# Shaping a minibinder for a MerR family regulator

The surface this binder covers takes in the target's flexible-looking N-terminal segment, two helices that mix hydrophobic side chains with acidic and polar ones, and the loop between those helices. The target is a MerR family transcriptional regulator from Nitrospinota, possibly a single domain of it, and the binder is a helical miniprotein of 90 residues.

Target sequence: MNFENQNYLVTVEQFFLSLKDSGLALSATDYDLIQQWENQGIPVNVVCRGIENGVAELATQRRSVRMGLNYLKVYVEEELERSRS

Starting binder: MSEEEEKRGLEELDEILDVLYELEERAQAGKFTEEDREKAIELGVKILKGIRKYPEDRGFRHAFMKLLELFKAVGVDPAEAEREVERRAQ

The two are predicted to dock like this:
Amino acid sequence: MNFENQNYLVTVEQFFLSLKDSGLALSATDYDLIQQWENQGIPVNVVCRGIENGVAELATQRRSVRMGLNYLKVYVEEELERSRS
Amino acid sequence: MSEEEEKRGLEELDEILDVLYELEERAQAGKFTEEDREKAIELGVKILKGIRKYPEDRGFRHAFMKLLELFKAVGVDPAEAEREVERRAQ
Repeated sequence: MNFENQNYLVTVEQFFLSLKDSGLALSATDYDLIQQWENQGIPVNVVCRGIENGVAELATQRRSVRMGLNYLKVYVEEELERSRS
Repeated sequence: MSEEEEKRGLEELDEILDVLYELEERAQAGKFTEEDREKAIELGVKILKGIRKYPEDRGFRHAFMKLLELFKAVGVDPAEAEREVERRAQ
């Protein structure tokens, strides 16, 4: 089976998991969100920077760490806007 | 795809991921048995059927990729495992 179309998804998955403690797992909804970002044409580095910024901000707020990527959508969107300017 | 069909696909993928993560955890702990190998092959059949049923949801294909990496990690030839999965999913 050919997996060439999975590189974007793998990159985001590995980056997100590297920012969190071991034992976190991505849900089907998380993979669907990554696919949506790829389909929208968002560069993978923009997604990863948004994720990193969001994780750092939420950690500063002492937010519980049981987060999926859905809580980081706004940070990806903000990074996308920054990259367009 | 309708909103209900998309929701059913996500639910099927979550069930697959739950089993996959359990098997990965067992492999990492050095506790992967022959029973786990059989369970992994059966999971592969379910994933392959999911790929056929929901071709636009790349999560199923990604899950299959992770399954093949699991087989490799536990010393099973991933190409042989894939052939067995395909044979059972006819």

Every structure and outcome here is computed, so the rankings reflect predictions and not measured affinities. Each round makes substitutions in the best design so far and is compared with it.

1. What does E6->K/R61->K do to the starting binder? It is predicted to strengthen binding greatly, and both substitutions are carried forward. On binder helix 1, E6 sits close to the like charge of target D32, whereas K6 forms a salt bridge with it. On helix 3, K61 keeps the arginine's contacts with target M1, N2, F3 and Q6. Binder Y21 also trades a hydrogen bond to target Y31 for packing against L26. Turning repulsion into attraction is the likeliest explanation, though neither substitution is tested alone.

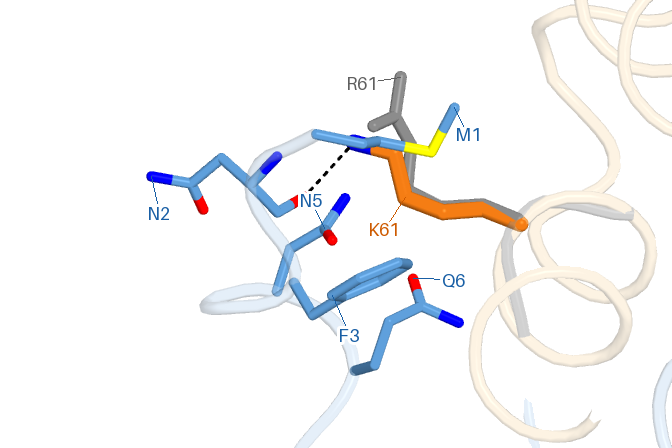
R61->K beside target M1, N2, F3 and Q6, with the old side chain gray, the new one orange and target residues blue. The close-ups each come from a single predicted structure, whose polar contacts are dashed; the text counts only contacts that most of the models share.

2. How does D14->F/M65->Y fare? It ranks far lower and is set aside. Binder D14 hydrogen-bonds to the backbone of target A28, and binder M65 rests against target F3 and V10. Phenylalanine cannot make that bond, and tyrosine may fit poorly where flexible methionine sits, but the variant has no reliable pose to confirm either idea.

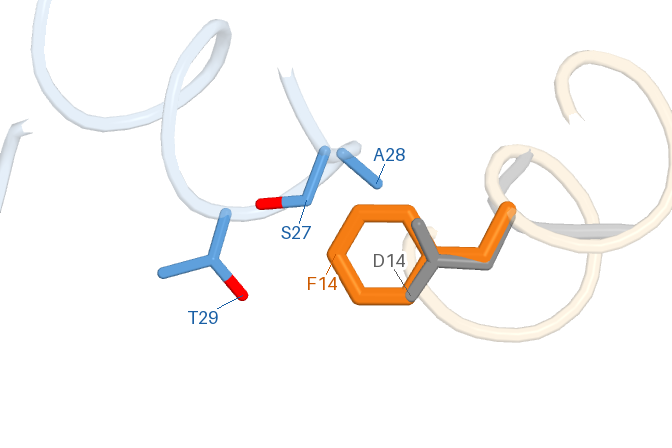
D14->F laid onto the earlier design's pose, near target S27, A28 and T29.

3. What if two helix 1 leucines shrink, with L10->A/L13->V? This is expected to hurt badly, so the leucines stay. Both cover target A28, and binder L10 also reaches target D32. Shorter side chains may leave the small alanine exposed, although the variant's placement is uncertain.

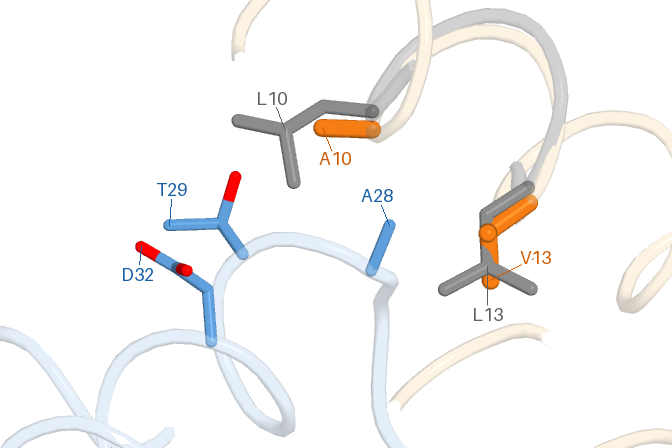
L10->A/L13->V overlaid on the earlier pose, with target A28, T29 and D32.

4. Can helix 3 exchange two lysines for hydrophobic residues, with K61->L/K66->W? The pair underperforms heavily in silico and is dropped. Binder L61 still touches target M1, F3 and Q6 but loses the hydrogen bond to the N2 backbone. Binder W66 gives up the salt bridge to target E13 and only grazes Y31. Losing these polar links plausibly contributes to the fall.

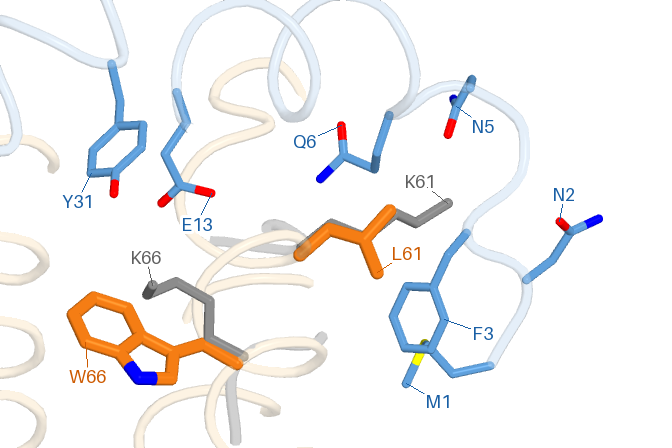
K61->L/K66->W with target M1, N2, F3, Q6, E13 and Y31.

5. What comes of L13->Y/F64->I? Binding is predicted to weaken sharply, and neither is kept. In the best design so far, L13 meets target A28 while F64 lies against target M1 and F3. A bulky, polar tyrosine or a beta-branched isoleucine could upset these fits, but the model cannot place the variant with confidence.

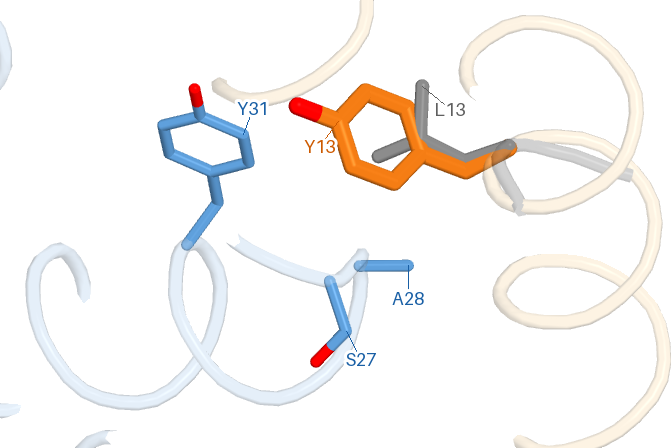
L13->Y superimposed on the earlier pose, beside target S27, A28 and Y31.

6. Where does L13->F/R58->V land? It ranks lower and is not adopted. Binder F13 keeps target A28 and adds Y31. On helix 3, V58 holds on to target Q35 but loses the arginine's salt bridge to E38 and hydrogen bonds to Q6 and N39. The cost could come from the larger ring, the lost links or valine's poor fit in helices.

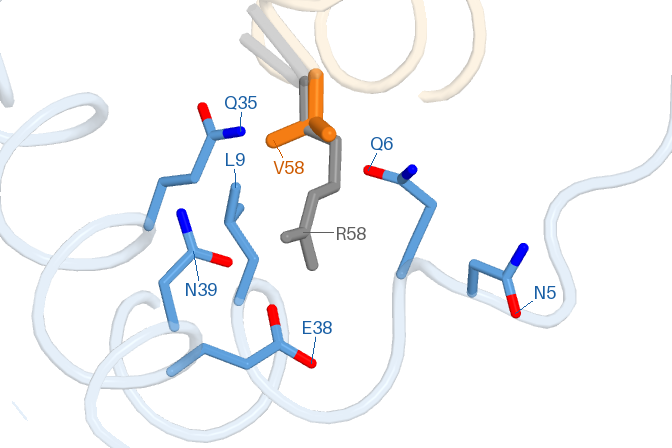
R58->V among target Q6, Q35, E38 and N39.

7. How about L13->M/K66->I? It ranks far lower, with no dependable pose, and is discarded. Isoleucine cannot replace the salt bridge from binder K66 to target E13, and methionine may cover target A28 less snugly than leucine. Either could be responsible.

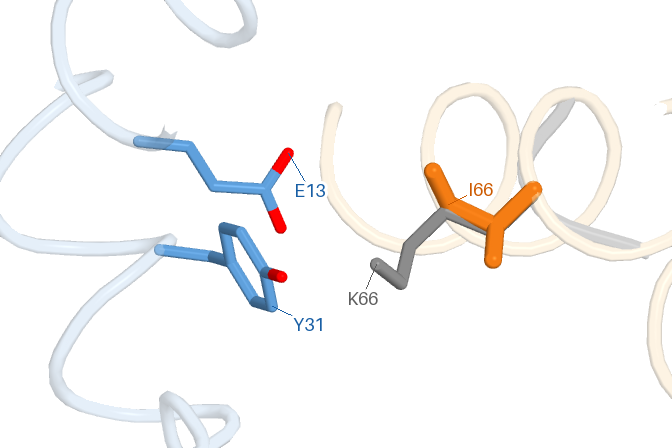
K66->I placed on the earlier pose, near target E13 and Y31.

8. What happens with two asparagines, E56->N/K66->N? They are expected to hurt substantially and are left behind. Binder E56, in a loop, bonds to target Q35 through its backbone, which asparagine could also do. That points suspicion toward the lost positive charge opposite target E13, though no trustworthy pose supports the inference.

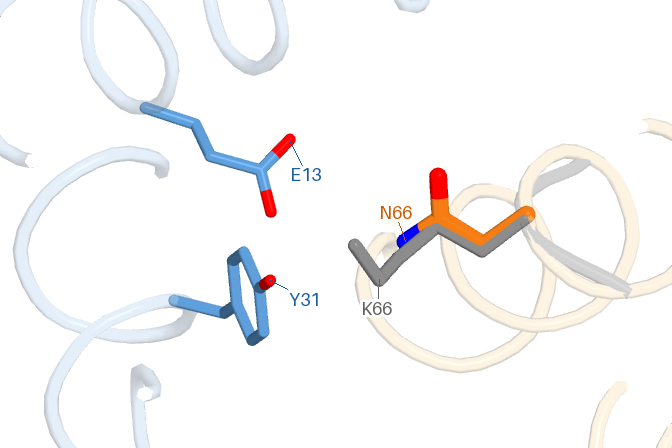
K66->N laid onto the earlier pose, with target E13 and Y31.

9. Does G59->I/F64->L on helix 3 shift the ranking? It ranks about the same, so the best design so far stands. Where glycine hardly reaches target Q35, binder I59 packs against target Y31, D32 and Q35, and binder L64 retains target M1 and F3. Lost contacts from binder L13 to target A28 and binder E56 to target Q35 may offset the added packing.

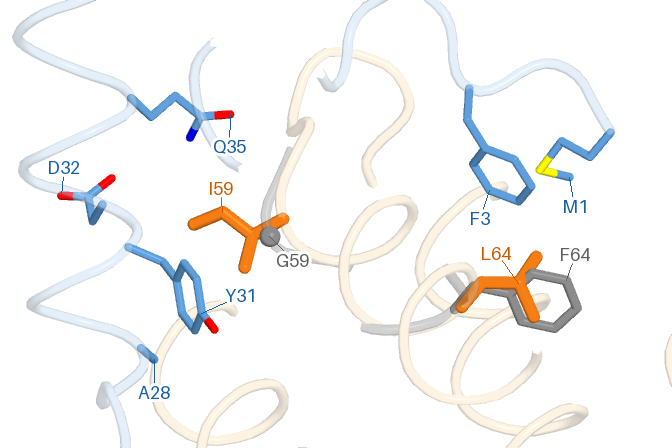
G59->I/F64->L with target M1, F3, Y31, D32 and Q35.

10. What is the effect of Y21->R/D57->I? It outperforms the best design so far in silico, and both substitutions carry forward. On helix 1, R21 keeps the tyrosine's hydrogen bond to the target L26 backbone, adds one to the A25 backbone, and packs against L24 and A25. Binder L20 and E24 also gain contacts with this target loop. Arginine suits exposed backbone carbonyls, which may explain the gain. Binder loop position 57 only brushes target Q35 before and after, but its contribution cannot be excluded.

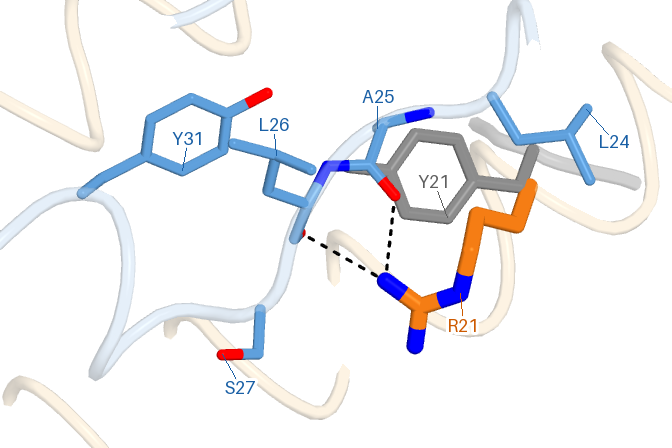
Y21->R beside target L24, A25, L26 and Y31.

11. What follows from shortening two side chains with Q28->N/R58->A? The ranking is essentially unchanged, and the pair is not taken up. Binder position 28, on helix 1, stays at the fringe near target L24. Binder A58 loses the salt bridge to target E38 but preserves the packing and backbone hydrogen bond with Q35, suggesting that the bridge is dispensable here.

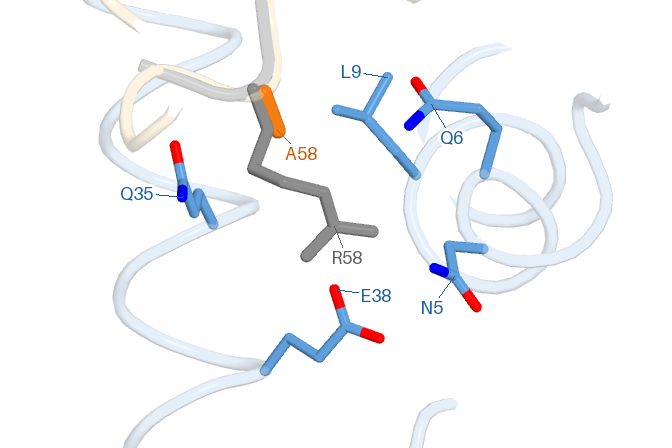
R58->A near target Q6, Q35 and E38.

12. And I57->L/R58->E, which reverses a charge? It comes out about level and is not retained. Binder L57 remains peripheral. Binder E58 loses the bridge to target E38, keeps Q35 and hydrogen-bonds to N5 and Q6, which also gain bonds from binder K61 and H62. This polar edge appears to accept several arrangements.

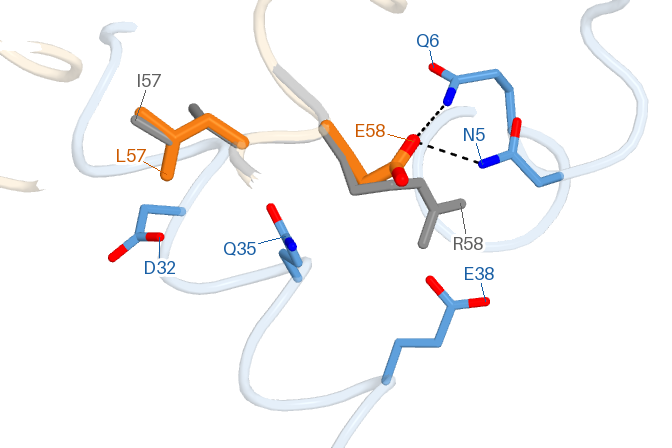
I57->L/R58->E with target N5, Q6, D32, Q35 and E38.

13. How does the target's N-terminus receive L48->Y/F64->M? Predicted binding hardly moves, so nothing is carried over. On binder helix 2, Y48 packs against target M1, which leucine scarcely reaches, and binder M64 keeps target M1 and F3. The extra contact brings no evident benefit.

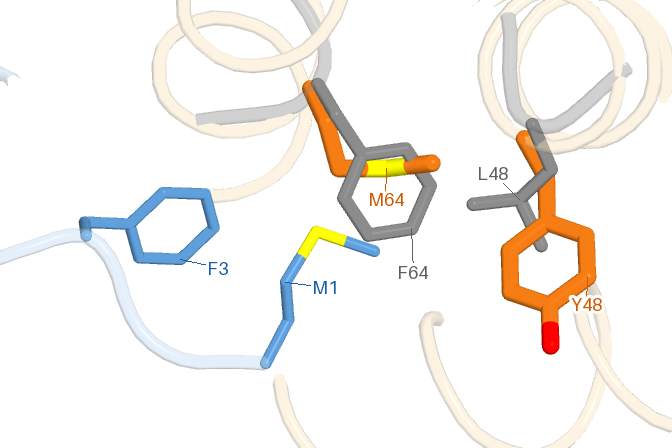
L48->Y/F64->M beside target M1 and F3.

14. Do the larger aromatics of L20->F/L68->W make a difference? They leave the ranking much as it is, and the leucines remain. Binder F20 still meets target A25, and binder W68 still meets target F3. Both sites seem to have room for a ring without offering it a new partner.

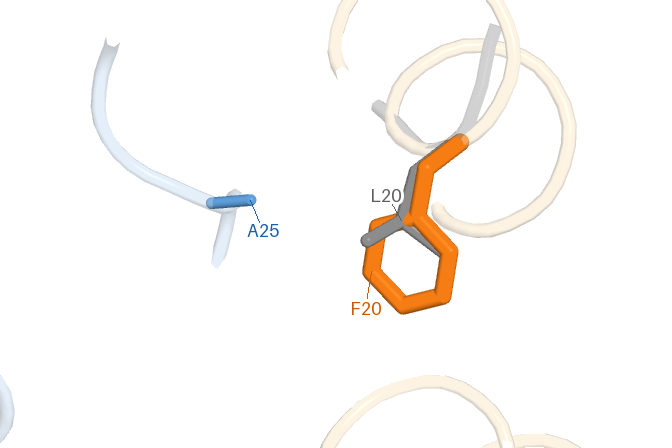
L20->F next to target A25.

15. What about R21->M/M65->L? It roughly ties in silico and is passed over. Binder M21 keeps only its packing against target A25, and binder L65 keeps target F3 but loses V10. Other contacts with the target loop disappear, while binder K66 gains a hydrogen bond to the target L24 backbone. The contacts do not readily explain why these losses cost so little.

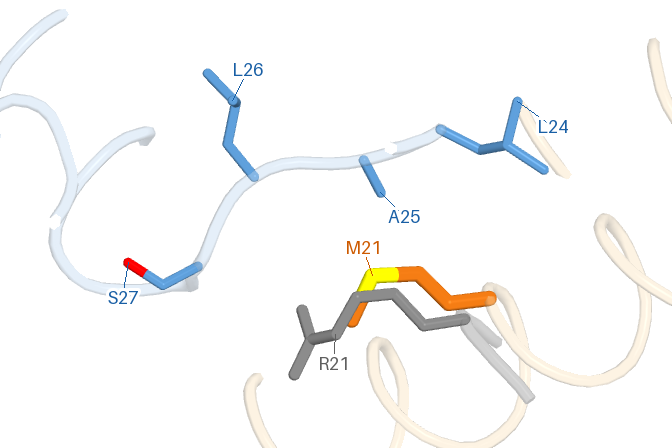
R21->M along target L24, A25, L26 and S27.

16. How does L10->P/E56->R compare? It is predicted to weaken binding severely and is rejected. Binder R56 preserves the backbone bond to target Q35, but P10 loses target D32 and scarcely meets A28. The salt bridge from binder K6 disappears, as do contacts from binder L17 and L20. Proline probably distorts helix 1, spreading the damage along it.

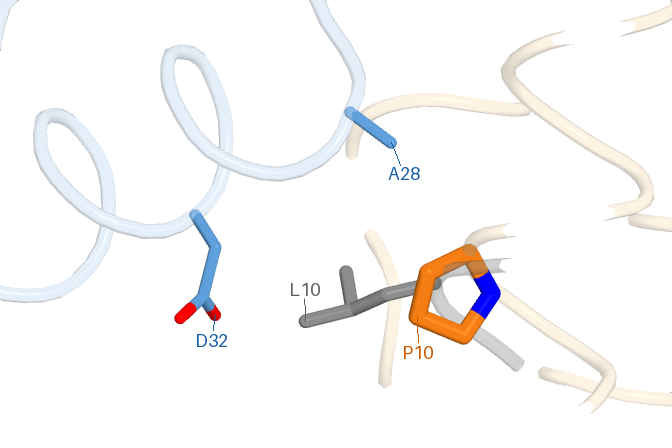
L10->P near target A28 and D32.

17. What does D14->E/E25->K change on helix 1? The expected effect is about neutral, and neither is adopted. Binder E14 keeps the hydrogen bond to the target A28 backbone while its packing shifts to S27. Binder K25 touches target L24 as glutamate does, suggesting that charge matters little there.

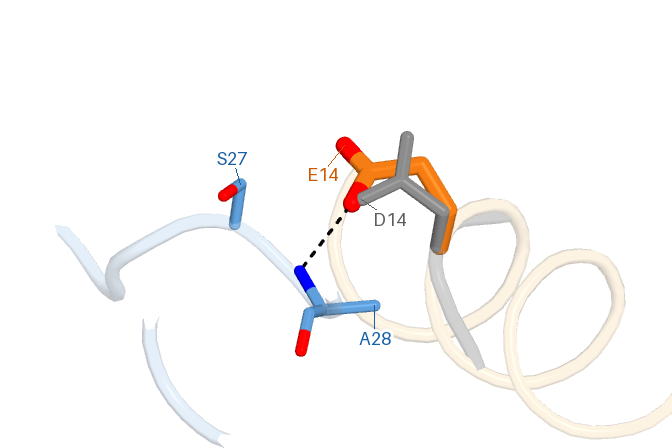
D14->E beside target S27 and A28.

The best design overall comes from round 10. It carries E6->K/Y21->R/D57->I/R61->K, ranks far higher than the start and has a confidently predicted interface.

Final binder: MSEEEKKRGLEELDEILDVLRELEERAQAGKFTEEDREKAIELGVKILKGIRKYPEIRGFKHAFMKLLELFKAVGVDPAEAEREVERRAQ

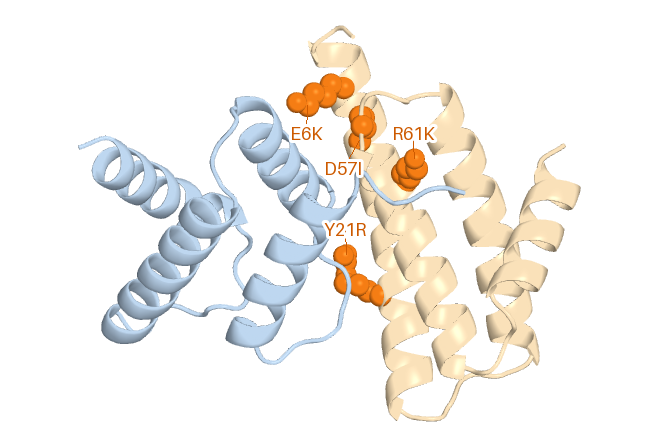
The whole final complex, with the target pale blue, the binder pale orange and side chains that differ from the start as orange spheres.

The predictions favor a binder that engages this target mainly through helices 1 and 3, with lysine at position 6 facing target D32 and lysine at 66 facing target E13. They also favor leucines at 10 and 13 over target A28, and an acidic side chain at 14 to bond with its backbone. Binder K61 links to the target's N-terminal backbone, while hydrophobic residues at 64, 65 and 68 surround target F3 with some freedom of shape. Binder L17 and H62 both contact target Y31 but are never varied.

Arginine at binder position 21 suits the target loop around A25 and L26, although a methionine variant ranks similarly, and position 58 accepts alanine or glutamate. Because every substitution comes paired, these preferences remain inferences. The predictions argue against removing the charge at 66, replacing L13, shrinking L10 or putting proline in helix 1, and they show no clear reward for extra bulk at 20, 48 or 68.